The target was a glutaredoxin from Gammaproteobacteria, one of a family of small thiol redox proteins. Its site was a patch of loops and neighbouring helices, mixing aromatic and polar side chains.

Target sequence: MKQYELFYFPSCPFCQFVLNELPAIDKQVSLKNIMDNFDYRNELMAGGGKTQVPCLKIINDDKTQWLYESQDIVDFLKAE

The binder was a nanobody (VHH), starting from: EVQLVESGGGLVQPGGSLRLSCAASGFTGTFDHMAWFRQAPGKEREFVAESYRGGPPYYGASVVGRFTMSRDDSKNTVYLQMNSLRAEDTAVYYCAAGVVRGGSVSLDYWGQGTLVTVSS

Modelled complex:
């Protein structure tokens, strides 16, 4: 089963766009606020390659994907 | 050369108030994202407050309801109004700033900090 983790910070309007769409999406998405925990920021840089938000980390068993861009994230989650 | 300079720190009694300022120089535009962090001796840096231009500020759980962040974009300055101060608020307070490009944000600029001491 895939796991979804959204890297974000609250004041980011692109992050809020994704967050506002989540209630209509039938997926459990864990939230990782990069302002609350610099380990999340470091994880984002190490895995995704840049500290841009919003970013969706997609975990499928031992494989991890990193998807940037708010519209692409929403489109991806709706199509799953 | 972009520089952020914090000011307004000092010694205050518990229950008191302080207003911190962070002024930017060497930047010709307006920062999109500004934030405050703090670090107490022997502790990791802790998130305090952040705001994106045009939106409401967001606060760390330890300060929500007591601290208020505001911006004056005409002066490239951000403020942190700290009310109902507690001993646990004693820390060096840092300002950070960044710009948004293409739906991404990073906090690339950091100040050197201003010390706030809350003590009887």
């Amino acid at each position: 089963m895939k796991q979804y983790e959204l890297f974000y910070f609250p004041s980011c309007p692109f992050c809020q766009f994704v967050l506002n769409e989540l209630p209509a999406i039938d997926k459990q998405v864990s939230l990782k606020n990069i302002m609350d925990n610099f380990d999340y920021r470091n994880e984002l840089m190490a895995g995704g390659g840049k500290t841009q938000v919003p970013c969706l980390k997609i975990i499928n068993d031992d494989k991890t994907q990193w998807l940037y861009e708010s519209q692409d994230i929403v489109d991806f989650l709706k199509a799953e | 050369e972009v520089q952020l300079v914090e000011s307004g720190g000092g010694l205050v009694q518990p229950g008191g108030s302080l207003r911190l300022s962070c002024a930017a120089s060497g930047f010709t535009g307006t920062f999109d994202h500004m934030a405050w962090f703090r670090q107490a001796p022997g502790k990791e840096r802790e998130f305090v407050a952040e705001s994106y231009r045009g939106g409401p500020p967001y606060y760390g759980a330890s300060v929500v309801g007591r601290f208020t962040m505001s911006r004056d974009d005409s002066k490239n300055t951000v403020y942190l109004q700290m009310n109902s101060l507690r001993a646990e608020d004693t820390a060096v307070y840092y300002c950070a700033a960044g710009v948004v490009r293409g739906g991404s944000v990073s906090l690339d600029y950091w100040g050197q900090g201003t010390l706030v001491t809350v003590s009887s």

Both chains were numbered sequentially, without an antibody numbering scheme. The target's loops contributed F9, S11, C12, I34, M35, N37, T51 to P54 and E69 to the site, and its helices contributed P13, F14, F38, D39, R41, S70 and Q71. All structures and binding effects here were computed, not measured, and may be mistaken.

Every replacement was made in the binder, on the best design so far, called the baseline. The first baseline was the starting nanobody, which could not be placed reliably on the target.

If I had to sum up the predicted effect of Y58Q in a word, it would be neutral. Trading this CDR2 aromatic ring for a flexible amide left the binder's position as uncertain as before. The baseline kept its tyrosine.

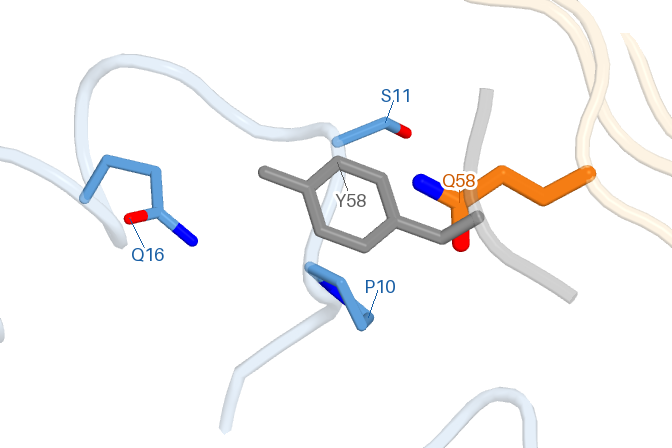
Y58Q near target P10, S11 and Q16, with the old side chain gray, the new one orange and target residues blue, as in all the close-ups. Each close-up shows one of several predicted models, with close polar atoms joined by dashes; the text goes by what most predictions agree on, which may be fewer bonds.

Per the model, binding after H33Y, Y58V and V105H moved downward from the baseline. The variant put a larger ring in CDR1, a small branched residue in CDR2 and a polar ring in CDR3. Without a dependable pose, no single replacement could be blamed, and all were dropped.

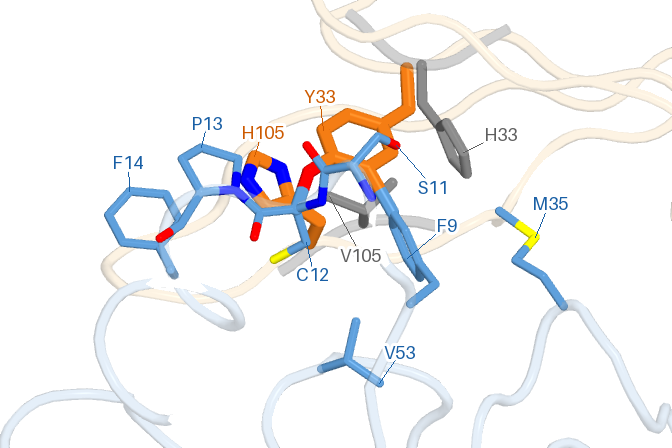
V105H and H33Y with target F9, S11, C12, P13, F14, M35 and V53.

Summary for Y58T, G103T and S104F: a predicted setback. Alongside the CDR2 change, the variant added a branched side chain and a bulky ring at adjacent CDR3 positions. The complex stayed unresolved, so contacts offered no explanation.

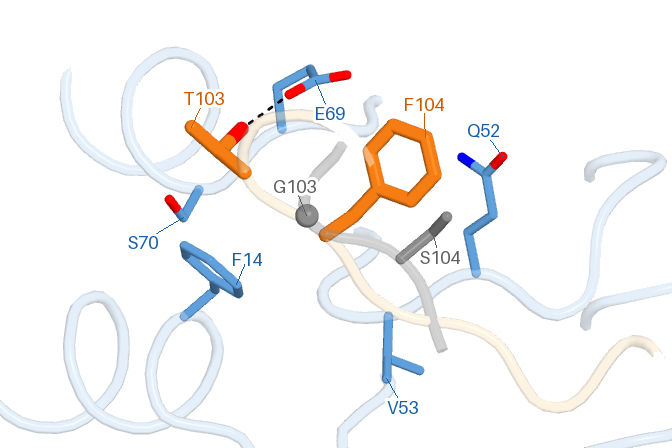
G103T and S104F with target F14, Q52, V53, E69 and S70.

Tried Y58K; binding to the target held steady, per the model. This time the binder could be placed, with the lysine just grazing target P10 and S11. Such marginal contact apparently added little, and the baseline stood.

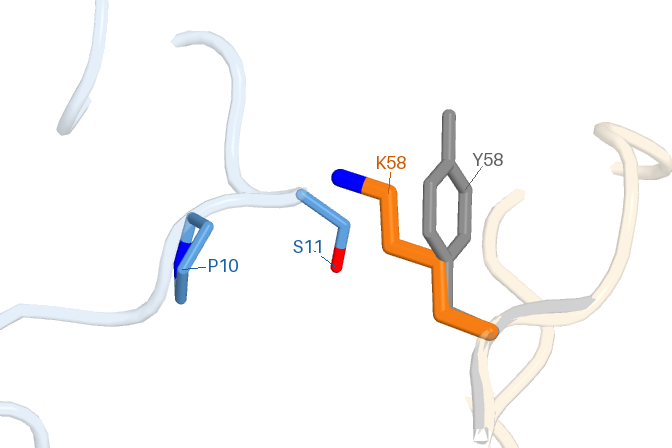
Y58K with target P10 and S11, the old binder laid onto the new pose.

Variant E50Q gave a predicted loss of affinity. The replacement kept the shape of this CDR2 side chain but removed its negative charge. That hinted at a role for the carboxylate, though neither version had a trustworthy pose to show it.

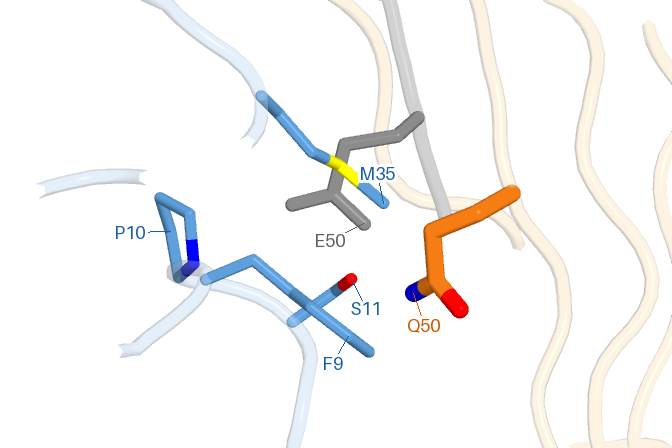
E50Q with target F9, P10, S11 and M35.

Computed affinity after S104A stood level with the baseline. Where the CDR3 serine had lacked a defined position, the alanine rested against target Q52. The hydroxyl seemed dispensable in this background, but removing it brought no advantage, so serine stayed.

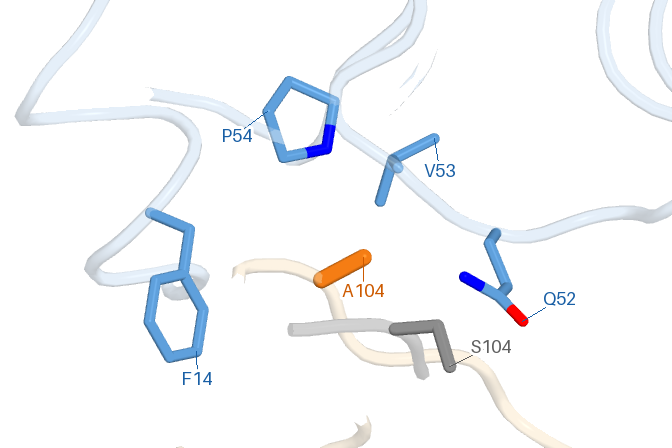
S104A with target F14, Q52, V53 and P54.

In a word, the prediction for Y58N was neutral. The asparagine only brushed target S11 and was not kept. With glutamine, lysine and asparagine each about as good as tyrosine, binder position 58 looked like a tolerant spot at the rim of the interface.

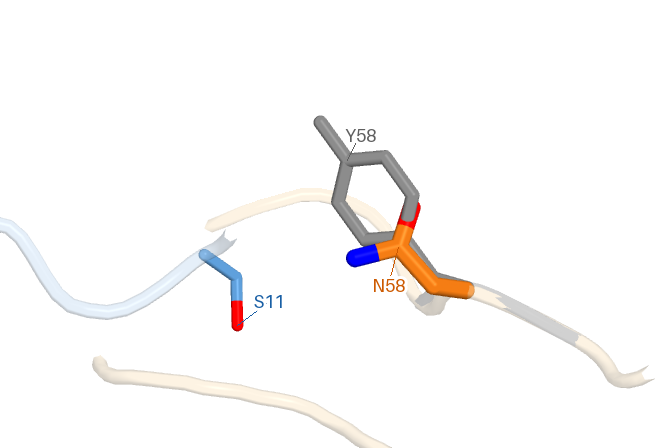
Y58N with target S11, the old binder laid onto the new pose.

Per the model, E50L moved binding downward relative to the baseline. Again no reliable pose emerged. A neutral amide and a hydrocarbon had now both fallen short of glutamate, which suggested that the acidic group itself mattered.

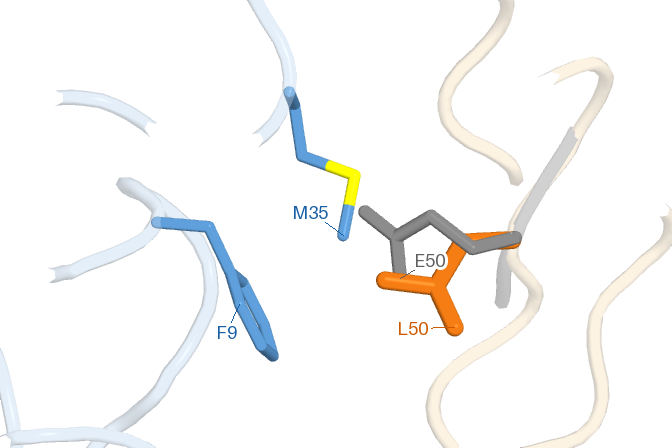
E50L with target F9 and M35, the old binder laid onto the new pose.

Summary for G103L: a large predicted improvement. The binder, unplaced with glycine here, settled into a defined pose with the CDR3 leucine lying against target F14, E69 and Q71. The leucine's backbone hydrogen-bonded to target E69 and S70, including a link between the main chains at S70.

Glycine has no side chain to bury and leaves a loop very flexible. Leucine probably helped on both fronts, covering the target's aromatic ring while steadying the backbone for hydrogen bonding. This variant became the baseline.

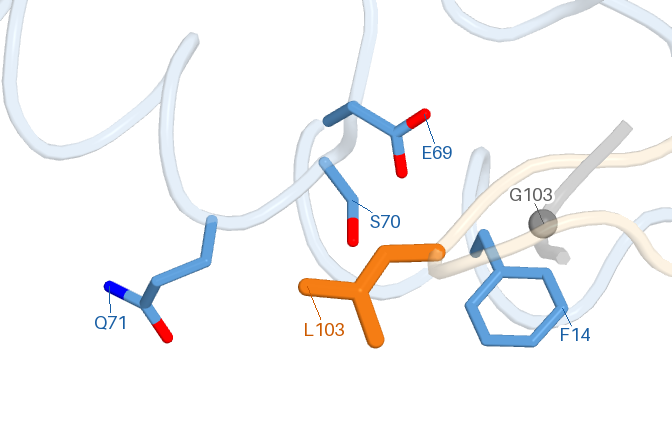
G103L with target F14, E69, S70 and Q71.

Tried H33W; binding to the target rose, per the model. The CDR1 histidine had already leaned on target F9 and M35, and tryptophan kept the same partners. Its broader, more hydrophobic ring plausibly covered the phenylalanine and methionine more fully. W33 joined L103 in the baseline.

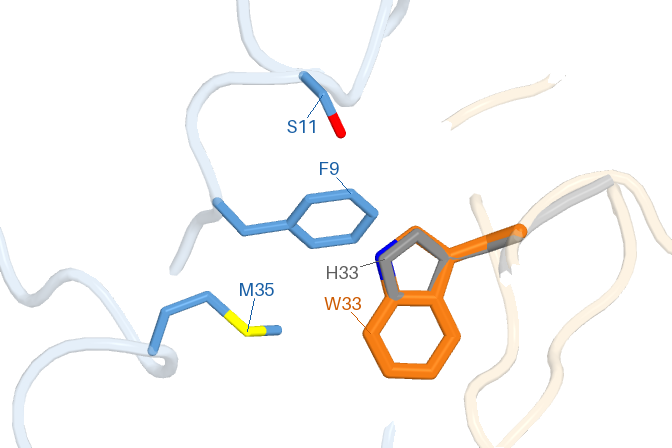
H33W with target F9, S11 and M35.

Variant S106D gave a predicted loss of affinity. The CDR3 serine had only skimmed target T51 and Q52, whereas the aspartate pressed against Q52. Meanwhile, binder S104 lost its packing with Q52, and binder L107 lost a backbone hydrogen bond to target T51. The larger, charged side chain seemed to have gained its contact at its neighbours' expense, and it was discarded.

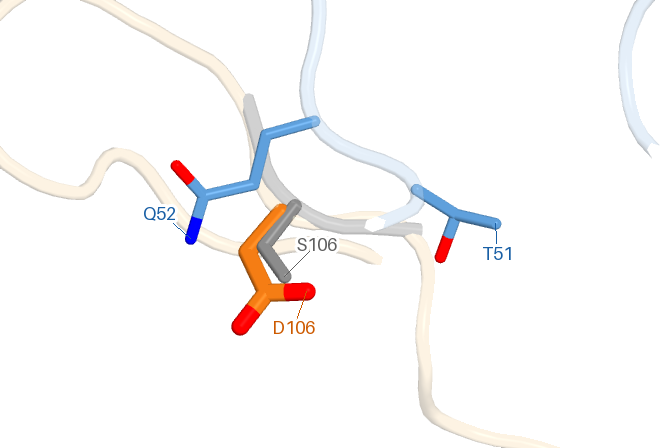
S106D with target T51 and Q52.

Computed affinity after S104Y stood far below the baseline. The serine had nestled against target Q52 and hydrogen-bonded to it, but with tyrosine the binder could no longer be placed with confidence. Since alanine had been tolerated earlier, crowding by the ring was a likelier cause than the missing serine hydroxyl.

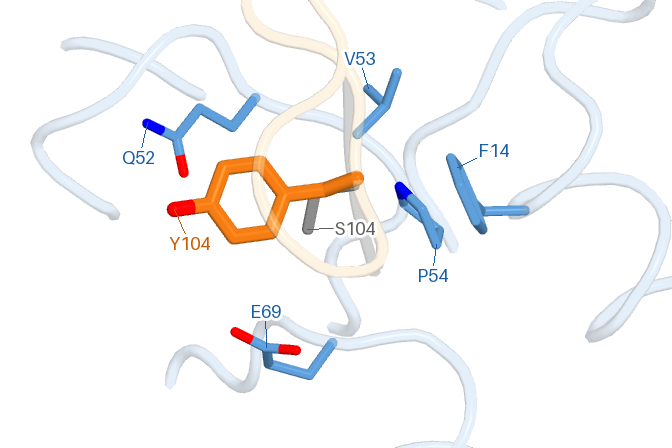
S104Y with target F14, Q52, V53, P54 and E69.

Put briefly, the prediction for L103V was much worse. Valine still met target F14 and E69, kept the backbone hydrogen bond to E69 and now lay against S70. However, it no longer reached Q71, and the main-chain bond with S70 was gone. Hydrophobicity alone was evidently not enough: valine is shorter and branches next to the backbone, which may have spoiled the loop's fit.

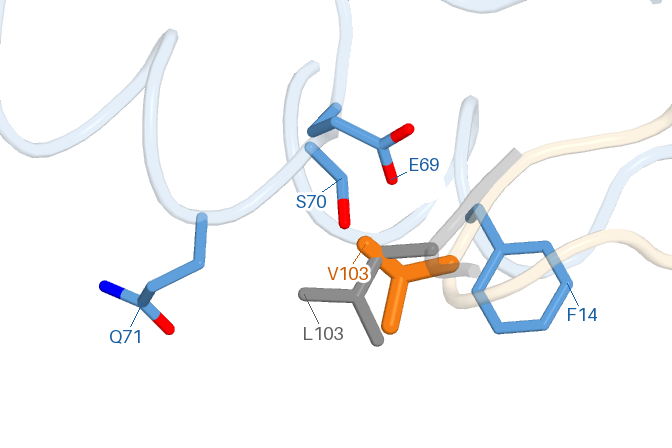
L103V with target F14, E69, S70 and Q71.

Per the model, binding after E50L, Y52W and S104T moved sharply downward. In the baseline, binder E50 had hydrogen-bonded to target S11, binder Y52 had covered target S11 and P13, and binder S104 had bonded to target Q52. The variant had no dependable pose. Leucine could not make the glutamate's hydrogen bond and had already fared poorly alone, but the other replacements might also have contributed.

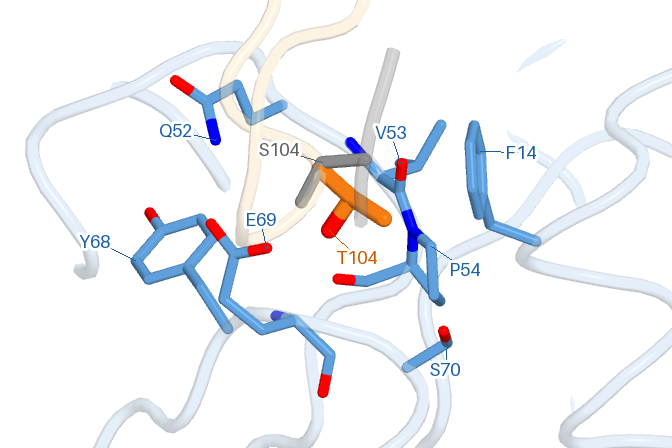
S104T with target F14, Q52, V53, P54, Y68, E69 and S70, the variant laid onto the earlier design's pose.

Summary for E50W, L103Y and S106L: a large predicted setback. All three added bulk, and the pose became uncertain. The variant gave up both the glutamate that bonded to target S11 and the leucine fitted against target F14, while enlarging a residue beside target T51 and Q52. Their separate effects could not be untangled.

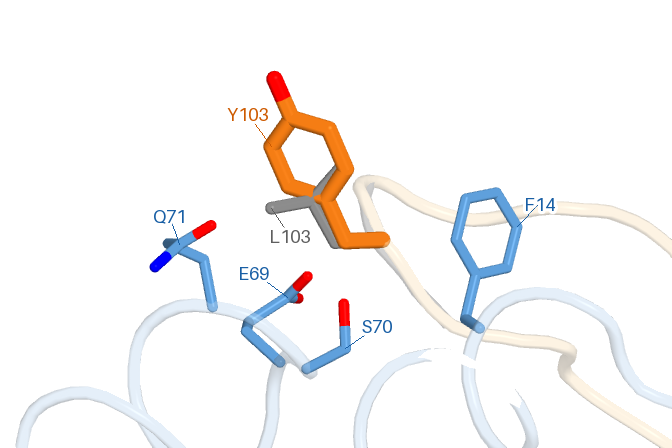
L103Y with target F14, E69, S70 and Q71.

Tried R101L; binding to the target dropped, per the model. Both arginine and leucine at this CDR3 position made only glancing contact with target Q52 and E69, so the contacts did not explain the drop. Losing a positive charge near the acidic E69 was one possibility. Arginine stayed.

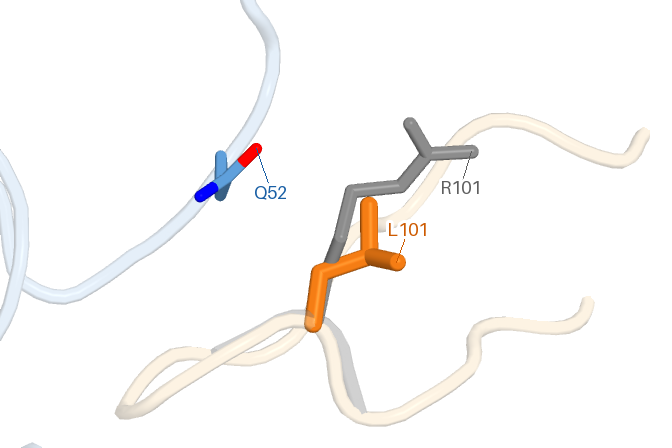
R101L with target Q52.

Variant Y52L, S106P and L107V gave a large predicted loss of affinity. Binder L107 had rested on target F9 and held target T51 through backbone hydrogen bonds, and binder Y52 had covered target S11 and P13. Afterwards no reliable placement remained. Smaller side chains may have weakened both patches, and proline may have bent CDR3 unfavourably, but none was tested alone.

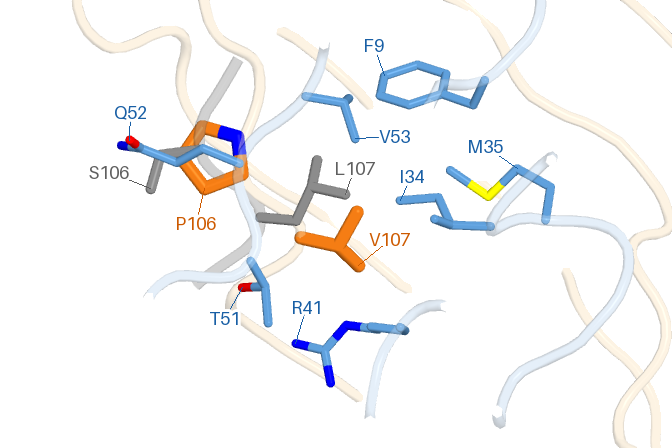
L107V and S106P with target F9, I34, M35, R41, T51, Q52 and V53.

Computed affinity after S104G, S106G and D108E, all in CDR3, stood above the baseline. Binder position 104 gave up its hydrogen bond to target Q52 and instead lightly touched F14, Q52, V53, P54 and E69. Position 106 still skimmed target T51 and Q52. The hydrogen bond from binder D108 to target T51 disappeared, and E108 found no lasting partner, but binder R101 gained a backbone hydrogen bond to target Q52.

The glycines may have let the loop settle more comfortably on the target, outweighing the lost bonds. No replacement could be credited individually, and all three entered the baseline.

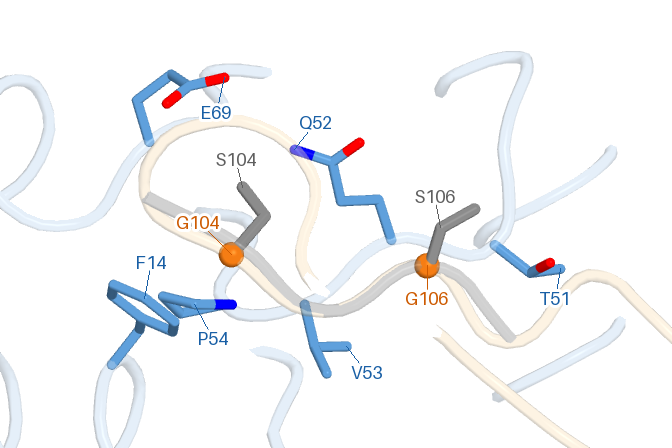
S104G and S106G with target F14, T51, Q52, V53, P54 and E69.

In short, the prediction for V105M was much worse. The CDR3 valine had sat among target F9, C12 and F14, with its main chain bonded to that of target V53. Methionine kept that bond and the F9 contact but lost C12 and F14. Binder Y52 also came away from target S11, and binder L103 from target Q71. The longer side chain probably fitted the hollow poorly and shifted the surrounding interface, so valine was retained.

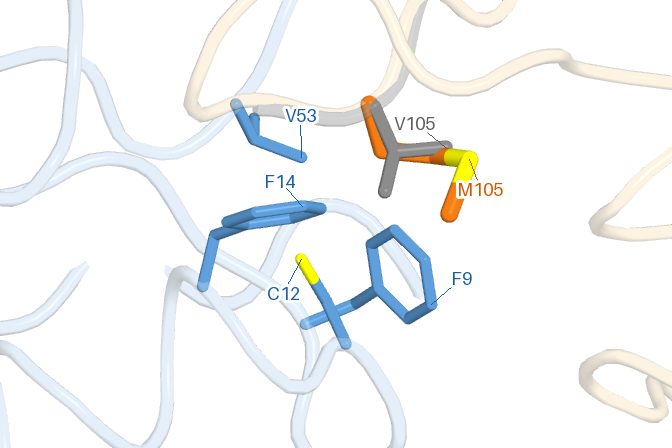
V105M with target F9, C12, F14 and V53.

The best design overall carried H33W, G103L, S104G, S106G and D108E. It was predicted to bind far better than the start, with a confidently modelled interface.

Final sequence: EVQLVESGGGLVQPGGSLRLSCAASGFTGTFDWMAWFRQAPGKEREFVAESYRGGPPYYGASVVGRFTMSRDDSKNTVYLQMNSLRAEDTAVYYCAAGVVRGLGVGLEYWGQGTLVTVSS

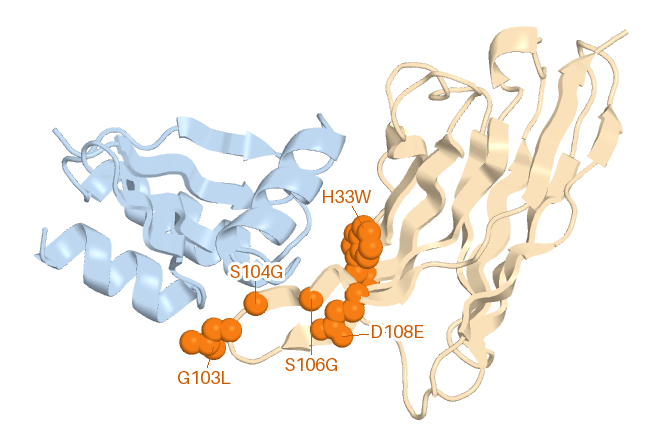
The whole final complex, with the target pale blue, the binder pale orange and the side chains that differ from the start as orange spheres.

For this target, the predictions favored a CDR3 that combined well-sized hydrophobic side chains with backbone hydrogen bonds. Binder position 103 needed leucine, against target F14, E69 and Q71, with its backbone bonded to E69 and S70. Position 105 suited a compact valine among target F9, C12 and F14, paired with the V53 main chain. Binder L107 lay on target F9 and I34 and bonded to T51, while binder V100 added cover on F14. Between these anchors, the model preferred small residues at 104 and 106, and arginine over leucine at 101.

Outside CDR3, the predictions favored a large aromatic at binder 33 over target F9 and M35, and glutamate at 50 to bond with target S11. Binder Y52 covered target S11 and P13, while position 58 was forgiving. The framework contributed too, with binder F37, F47, R45 and W110 gathered around target M35 and F38. These were never varied, nor was binder E44, which sat close to the like charge of target D39.

The changes to avoid, according to the predictions, were shortening the leucine at binder 103, lengthening the valine at 105, placing a bulky ring at 104 or an aspartate at 106, and removing the charge at 50 or 101.